Mutating a minibinder against the methyltransferase RsmD

The target is the bacterial 16S rRNA (guanine(966)-N(2))-methyltransferase RsmD: MRVIAGRLGGRGLKAPKGRTTRPTTDRVREALFSMLGNMDGLRVLDLYAGSGALGIEALSRGAEHATFVESQRGAAAVLRENLEDLGLTTSATLAIVPVARARGALAQDAPFDLVLCDPPWPDLDRALADVWRLLGRELLRAGALVVLEHPARTALEIPRELPFTIDKTRKWGDTAVTLLLFSENPEELPN

The starting binder, a 63-residue miniprotein, is the first lead: MTEKEEKKKLFDEYLRLFAEKKKEGAPESKFLSPSEILNLLREAKQPKEGIKILKEGIKILKK

Backbone model:
């Protein structure tokens, strides 16, 4: 596994051992970040971060800061090692806490412009419920994007009470990525 | 109405129309997503251009 592009492109990434998580392939990561475009100045939240591949890619491509949430000790240790090896510790916060209980740890880094979320697929419904309870105006800038990686066969059900609009969905084999716009009215639009 | 207020009204209308088109099953390649519209607004050099972008996008969605 490696960083695809940006100032760290080509650098190696360590992955957690075993089969408890499904890593995003280099191909899917490349396609996703090409679709997302410019990372410059963005504040990023990486939920269910694993090795940190998604948030690290964003940092390599110009994101200002990435906050990583990972509750599994082994994965968090690998993530910390990756951040240290790549010289990213000053641009990163690692929150070793379950997503369900992450709000307090995230407050100091909010608001976020981009959320990267690759939840555990065997527990997808529960994982997404925790995501929905976590995300809102306390953490997200108006116009923020939420990126959800999920099985291609799964239709996402977005709770009606949440201000998300499905922006687009793309599929690669068994994997889909859905972009949600946090569509709470921005106080000010760009030009 | 100010240019700021007009842009906000037009963007809200764009979101509503875009959601209607997705419910009708229109292909995603037919029109710009809300995030793509926001990117165009960020590239616009002055507020009048942003209003023009939104009006053209709404016109496309109403076809």
């Amino acid at each position: 596994m490696r960083v695809i592009a940006g100032r760290l492109g080509g650098r190696g990434l360590k992955a957690p051992k075993g089969r408890t998580t499904r890593p995003t392939t280099d191909r899917v990561r490349e396609a996703l970040f090409s679709m997302l475009g410019n990372m410059d100045g963005l504040r990023v939240l990486d939920l269910y971060a694993g090795s940190g591949a998604l948030g690290i890619e964003a940092l390599s491509r110009g994101a200002e800061h990435a906050t990583f949430v990972e509750s599994q000790r082994g994965a968090a240790a690998v993530l910390r090692e990756n951040l240290e090896d790549l010289g990213l510790t000053t641009s990163a916060t690692l929150a070793i806490v379950p997503v369900a209980r992450a709000r307090g740890a995230l407050a100091q880094d909010a608001p976020f412009d981009l959320v990267l979320c690759d939840p555990p697929w065997p527990d997808l419904d529960r994982a997404l419920a925790d995501v929905w309870r976590l995300l809102g105006r306390e953490l997200l800038r108006a116009g923020a994007l939420v990126v959800l990686e999920h099985p291609a066969r799964t239709a996402l059900e977005i709770p009606r009470e949440l201000p998300f609009t499905i922006d687009k969905t793309r599929k690669w084999g068994d994997t889909a990525v859905t972009l949600l716009l946090f569509s709470e009215n921005p106080e000010e639009l760009p030009n | 109405m100010t240019e700021k207020e007009e842009k906000k009204k037009l963007f809200d209308e764009y979101l509503r129309l875009f959601a209607e088109k997705k419910k009708e099953g229109a292909p995603e390649s037919k029109f710009l997503s809300p995030s793509e519209i926001l990117n165009l607004l960020r590239e616009a050099k002055q507020p009048k251009e942003g209003i023009k972008i939104l009006k053209e996008g709404i016109k496309i969605l109403k076809k």

All structures and binding outcomes here come from computational prediction, not from measurement.

1. What does S35Y+Q46H do to the starting binder? Prediction: Modelled binding is essentially unchanged, and the lead stays. Binder Ser35, in helix 2, hydrogen-bonds to target Asp167 and rests against Leu145. Tyrosine gives up the Asp167 bonds but keeps Leu145, lies against target Leu36 and hydrogen-bonds to its backbone, perhaps an even trade. In a binder loop, His46 loses glutamine's faint contact with target Asn191.

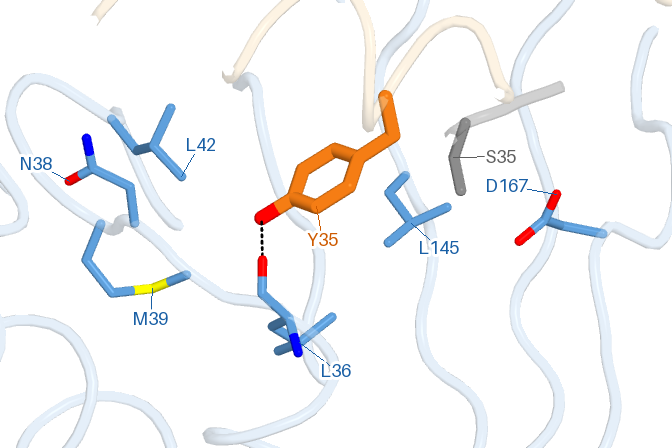
S35Y near target Leu36, Leu145 and Asp167, with the old side chain gray, the new one orange and target residues blue. Dashes in these pictures mark polar contacts in a single prediction; only those that persist from model to model count as bonds in the text.

2. How does S33N+L41N compare with the current lead? Prediction: The pair is computed to be unfavorable and is dropped. Binder Ser33, just before helix 2, hydrogen-bonds to target Asp167, while Leu41 in that helix lies against target Pro190 and Asn191. The mutant cannot be placed reliably, so its contacts are unknown. Asparagine may be too bulky at 33 or too polar at 41.

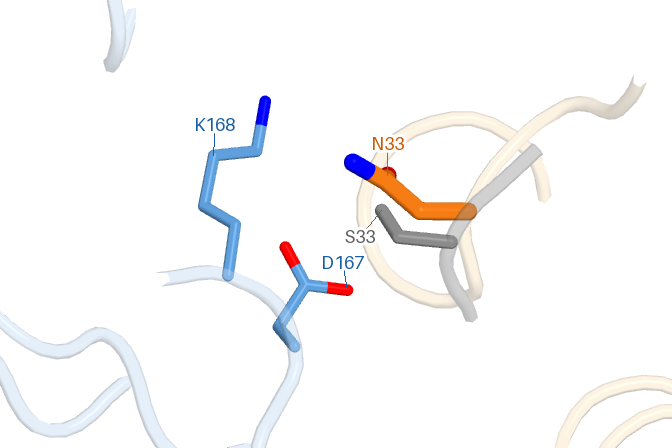
S33N beside target Asp167 and Lys168.

3. What is the effect of K8S+L41M+P47H? Prediction: Predicted binding holds about level, so the current lead is retained. In binder helix 1, position 8 moves from target Asn185 to Pro186. Met41 preserves leucine's contacts with target Pro190 and Asn191, suggesting that another flexible hydrophobic side chain can serve there. His47 in binder helix 3 only grazes target Asn191, as proline does.

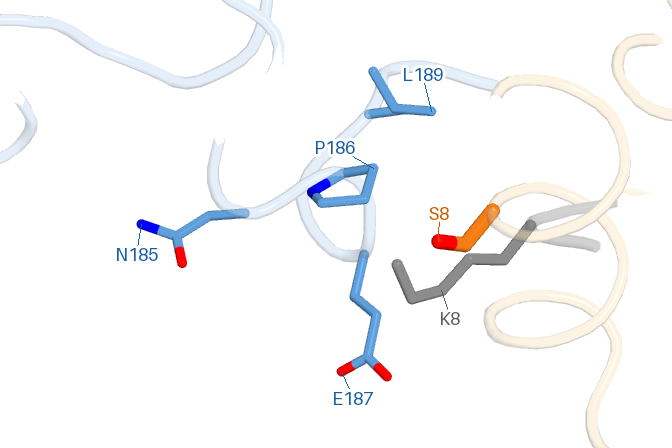
K8S with target Asn185, Pro186, Glu187 and Leu189.

4. How does the complex respond to K8R+L38V? Prediction: The modelled interaction gets stronger, and this mutant becomes the current lead. Binder Arg8 leaves target Asn185 for Pro186 and Glu187, in a short acidic helix that plausibly suits its long, positive side chain. In binder helix 2, Val38 replaces leucine's contact with target Pro190 with light touches on Gly143, Leu181 and Pro190. Binder Arg42 also gains contact with target Leu42. Neither mutation is tested alone, so the credit is shared.

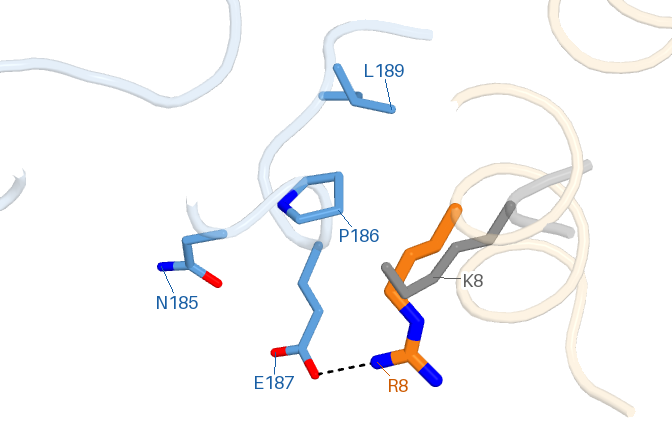
K8R with target Asn185, Pro186, Glu187 and Leu189.

5. What happens with K7R+S35K+L41Q? Prediction: Predicted binding is much weaker, and the mutant is set aside. In the current lead, binder Lys7 hydrogen-bonds to the backbone of target Pro190, Ser35 meets target Leu145 and Asp167, and Leu41 covers target Pro190 and Asn191. No dependable arrangement emerges for the mutant. Lysine might bury a charge beside Leu145, and glutamine makes a hydrophobic contact polar, but these effects cannot be separated.

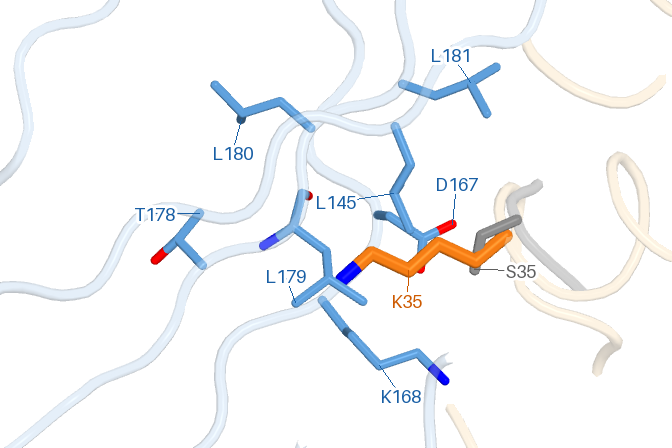
S35K laid onto the earlier design's pose, near target Leu145, Asp167 and Leu181.

6. How does K4Q+S35K+E43L fare? Prediction: It is predicted to destabilize the complex greatly and is not kept. Binder Lys4, in helix 1, contacts target Glu187, and Glu43, in helix 2, only brushes target Asn38. The new contacts are uncertain. S35K recurs from the previous mutant, which casts suspicion on it without isolating it. Since tyrosine is tolerated at 35, charge is a likelier problem than size alone.

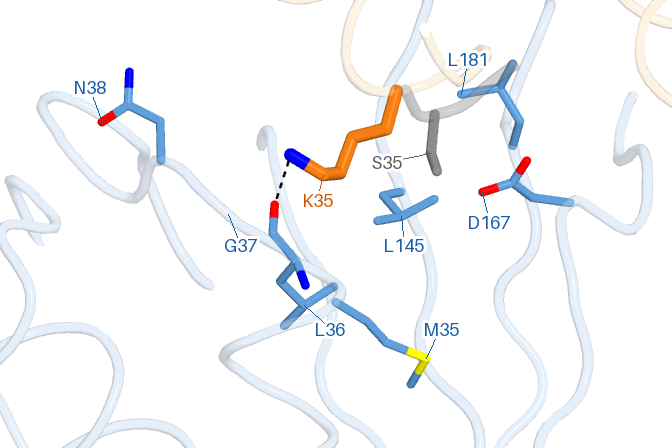
S35K among target Leu36, Leu145, Asp167 and Leu181.

7. What does D12N do by itself? Prediction: The modelled interaction gets much stronger, making this the current lead. Position 12 in binder helix 1 only skims target Pro186, before and after. Binder Lys7 gains contact with target Glu187 but loses its hydrogen bond to Pro190, and binder Ala44 no longer nestles against target Asn191. These contacts do not explain so large a gain. One possibility is that removing a negative charge eases repulsion from target Glu187 and Glu188.

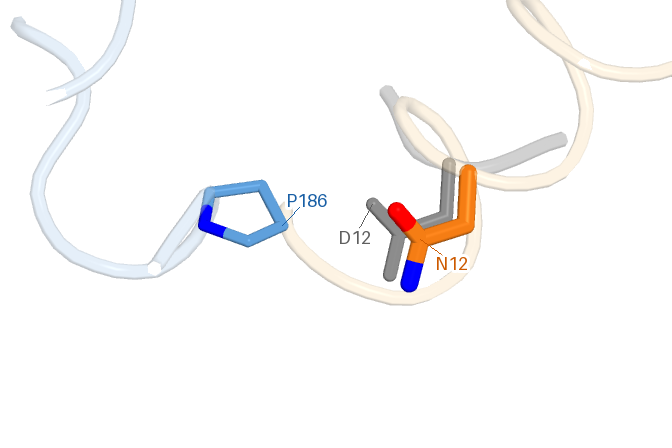
D12N next to target Pro186.

8. What follows from A19V+A44V+Q46E? Prediction: The combination is computed to be favorable and is carried into the current lead. In binder helix 1, Val19 reaches target Thr165 lightly, where alanine has no steady contact, and neighboring Phe18 settles against the same residue. In the binder loop, Val44 rests on target Asn191 in place of alanine's backbone hydrogen bond, while Glu46 stays marginal. Extra nonpolar surface may help, though no single mutation can be credited.

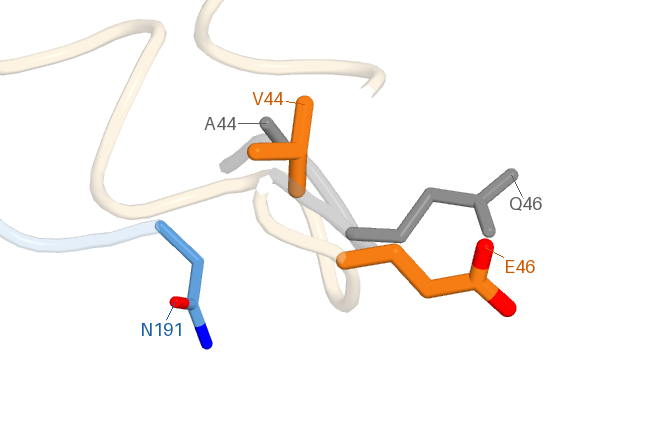
A44V and Q46E around target Asn191.

9. How does F11Y+E28K+P34F compare? Prediction: Predicted binding is far weaker, so the current lead stands. The binder shifts on the target. Its Phe11, in helix 1, sits among target Leu181, Pro186 and Leu189, whereas Tyr11 merely brushes Ala142 and Gly143. Binder Lys28 loses glutamate's salt bridge to target Arg170. At the start of binder helix 2, Phe34 keeps proline's contact with target Leu181 and adds a backbone hydrogen bond to Asp167. Binder Lys4 also loses a salt bridge to target Glu188. New contacts from binder Leu15, Phe18 and Lys22 apparently fail to compensate.

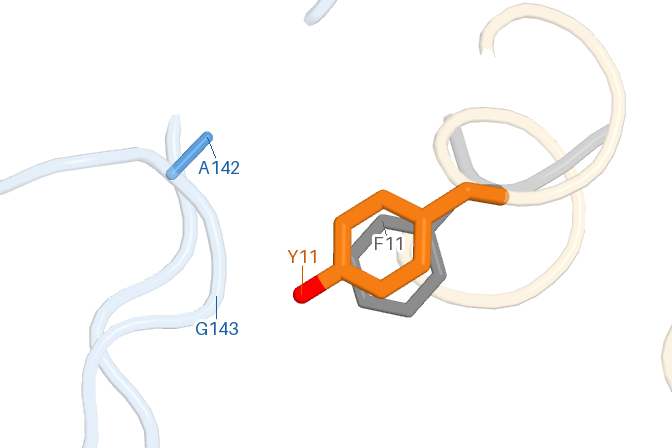
F11Y near target Ala142 and Gly143, with the old binder laid onto the new pose.

10. What is the result of N12Q+R42Y+G50L? Prediction: These mutations are computed to be highly unfavorable and are discarded. Binder Arg42, in helix 2, lies against target Leu42 and Pro190, while binder Asn12 and Gly50 make only glancing contact with target Pro186 and Asn191, respectively. The mutant's position is unresolved. A rigid ring may fit poorly at 42, or leucine may crowd helix 3 at 50.

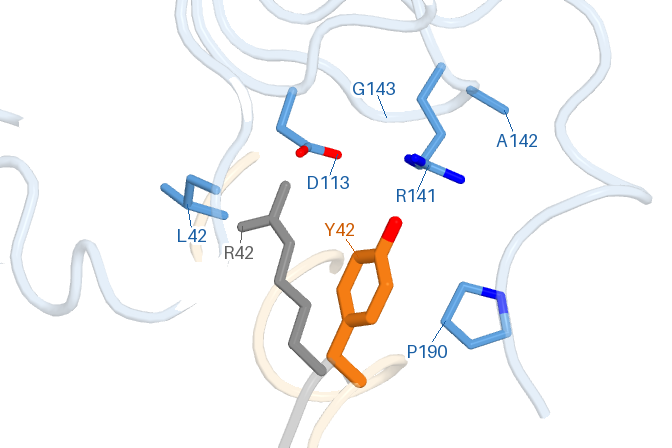
R42Y with target Leu42, Asp113, Arg141 and Pro190.

11. What does K4N+L41A do? Prediction: The modelled interaction gets far weaker, and the current lead is unchanged. Binder Lys4 forms a salt bridge with target Glu188, and binder Leu41 spans target Leu189, Pro190 and Asn191. Asparagine lacks the charge for the first job and alanine the reach for the second. Either loss could matter, but the mutant's structure is too uncertain to tell.

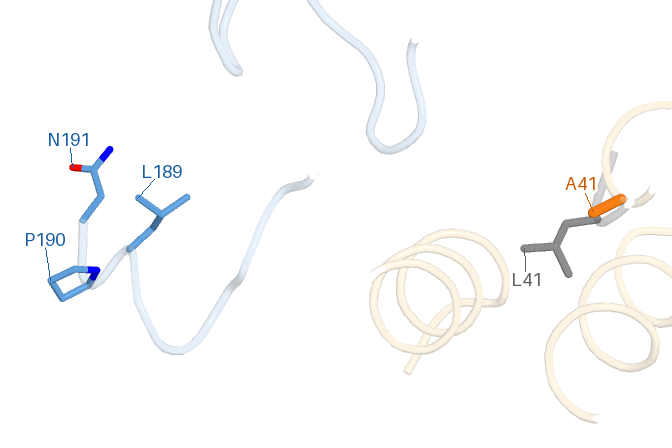
L41A facing target Leu189, Pro190 and Asn191.

12. How does the binder fare with R8D+P34Q+N39D? Prediction: The trio is predicted to destabilize the complex severely and goes no further. In the current lead, binder Arg8 contacts target Pro186 and Glu187, Pro34 meets target Leu181, and Asn39 hydrogen-bonds to the backbone of target Leu36. No trustworthy placement is found for the mutant. Asp8 may repel Glu187, Gln34 offers a leucine a polar partner, and Asp39 lacks asparagine's side-chain hydrogen-bond donor.

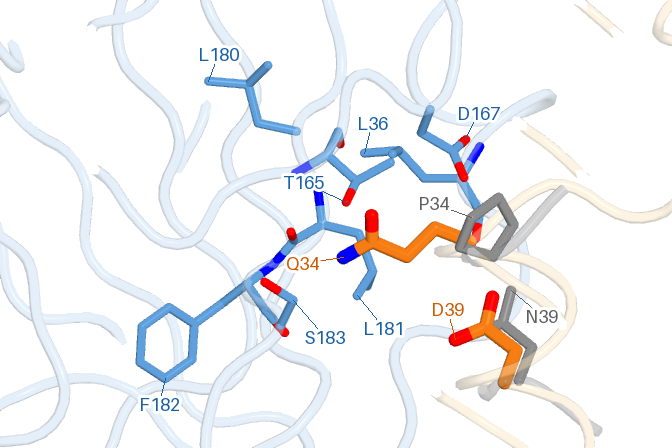
P34Q and N39D laid onto the earlier design's pose, near target Leu36, Asp167 and Leu181.

13. What is the effect of F11W? Prediction: Computed binding is about the same, and phenylalanine is retained. Binder Trp11 occupies the same hydrophobic patch of target Leu181, Pro186 and Leu189, which apparently has room for a larger ring. Binder Lys7, Arg8 and Val44 lose contact with target Leu189, Glu187 and Asn191, respectively, perhaps offsetting any benefit from the added surface.

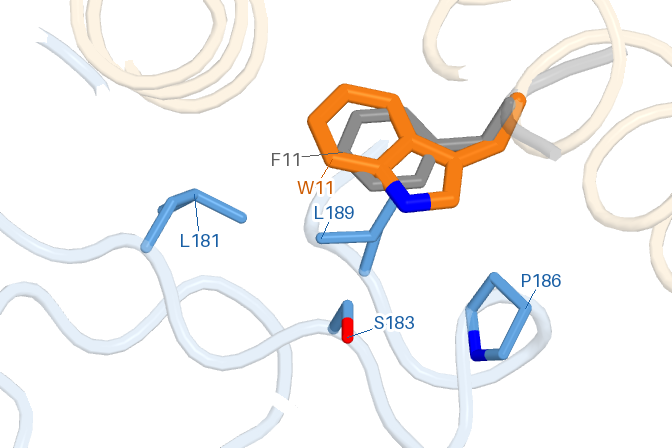
F11W with target Leu181, Ser183, Pro186 and Leu189.

14. What happens with K4L+F18H? Prediction: Predicted binding is much weaker, and neither mutation is adopted. Leucine cannot reproduce the salt bridge from binder Lys4 to target Glu188. Binder Phe18 lies across Thr165 and Asp167 on a target strand, which the smaller, more polar histidine may cover less well. With no reliable structure for the mutant, both explanations are tentative.

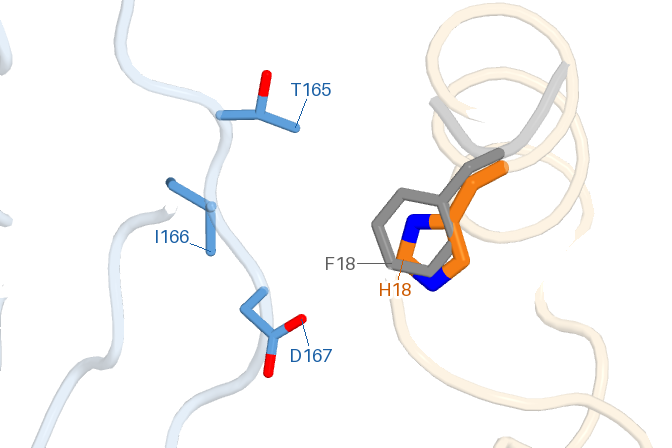
F18H beside target Thr165, Ile166 and Asp167.

15. How does K4R+P34R+G50S compare with the current lead? Prediction: The set is computed to be strongly unfavorable, so the lead remains. The mutant's contacts cannot be established. Binder Arg4 keeps the charge that pairs with target Glu188, and Ser50 is a small change at a position that only grazes target Asn191. Binder Arg34 is the more natural suspect, replacing a compact proline against target Leu181 with a long, charged chain, but it is not tested alone.

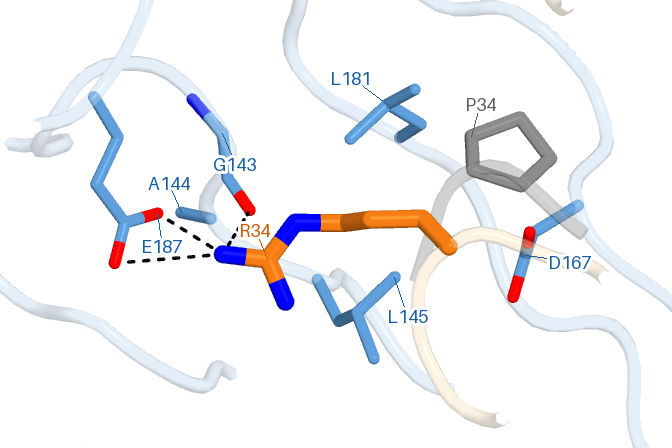
P34R near target Leu145, Asp167 and Leu181.

16. What does E28K do by itself? Prediction: It is predicted to destabilize the complex sharply and is left out. Glu28, in the loop between binder helices 1 and 2, forms a salt bridge with target Arg170. Although the mutant cannot be positioned with confidence, lysine probably turns attraction into repulsion near target Arg170 and Lys168. This mutation could by itself account for the outcome of mutant 9, so that result says little about Tyr11 or Phe34.

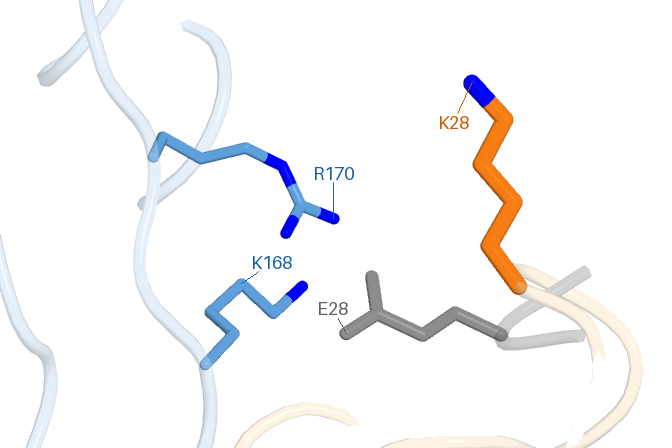
E28K facing target Lys168 and Arg170.

17. What is the result of K7H+R8I+L41Y? Prediction: The modelled interaction gets much weaker, and the current lead is kept. Binder Lys7 lies along target Glu187 and Leu189, hydrogen-bonding to the latter's backbone. Binder Arg8 meets target Pro186 and Glu187, and binder Leu41 covers target Leu189 through Asn191. The mutant's binding mode is unclear. It may suffer from losing two positive charges near the acidic helix, or from an awkward ring at 41.

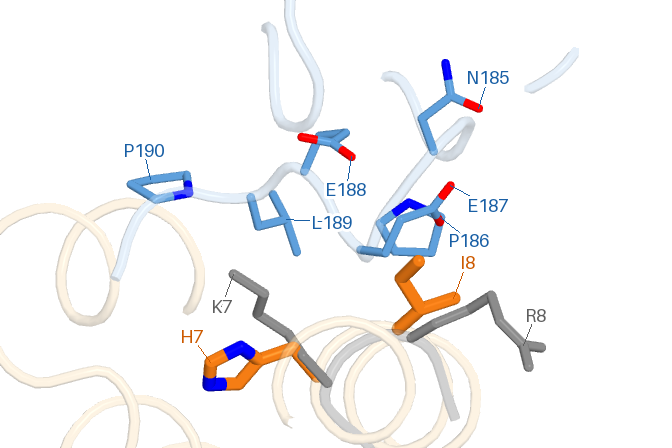
K7H and R8I laid onto the earlier design's pose, along target Asn185 through Pro190.

The best design overall is mutant 8, carrying K8R+D12N+A19V+L38V+A44V+Q46E. Its predicted binding is far stronger than that of the starting binder, and its interface is modelled with confidence.

Its sequence is: MTEKEEKRKLFNEYLRLFVEKKKEGAPESKFLSPSEIVNLLREVKEPKEGIKILKEGIKILKK

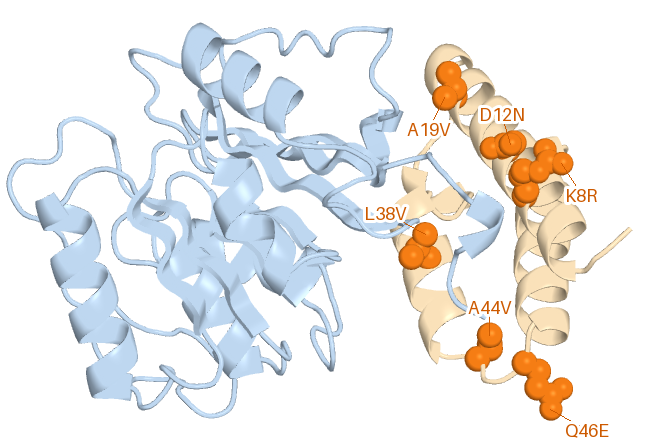
The whole final complex, with the target pale blue, the binder pale orange and side chains that differ from the start as orange spheres.

For this target, the predictions favor matched charges around a hydrophobic center. The clearest evidence comes from single mutations: binder position 28 does far better as glutamate than lysine opposite target Arg170, and position 12 as asparagine than aspartate. The favored design also sets binder Lys4, Lys7 and Arg8 along the target's acidic Glu187 and Glu188, and pairs binder Glu36 with target Lys168.

At the center, the predictions favor phenylalanine or tryptophan at binder position 11, against target Leu181, Pro186 and Leu189. Evidence from combined mutations, which is less certain, supports binder Phe18 on target Thr165, Pro34 on target Leu181, and leucine or methionine at 41 on the target's C-terminal tail, with valines at 38 and 44. Binder Ser33 and Ser35 supply hydrogen bonds to target Asp167, though tyrosine is tolerated at 35, while binder Asn39 and Arg42 reach target Leu36 and Leu42, respectively.

The predictions argue most firmly against a positive charge at binder position 28 and a negative one at 12. More tentatively, they disfavor lysine at 35, replacing Lys4 or Pro34, and small, polar or aromatic side chains at 41.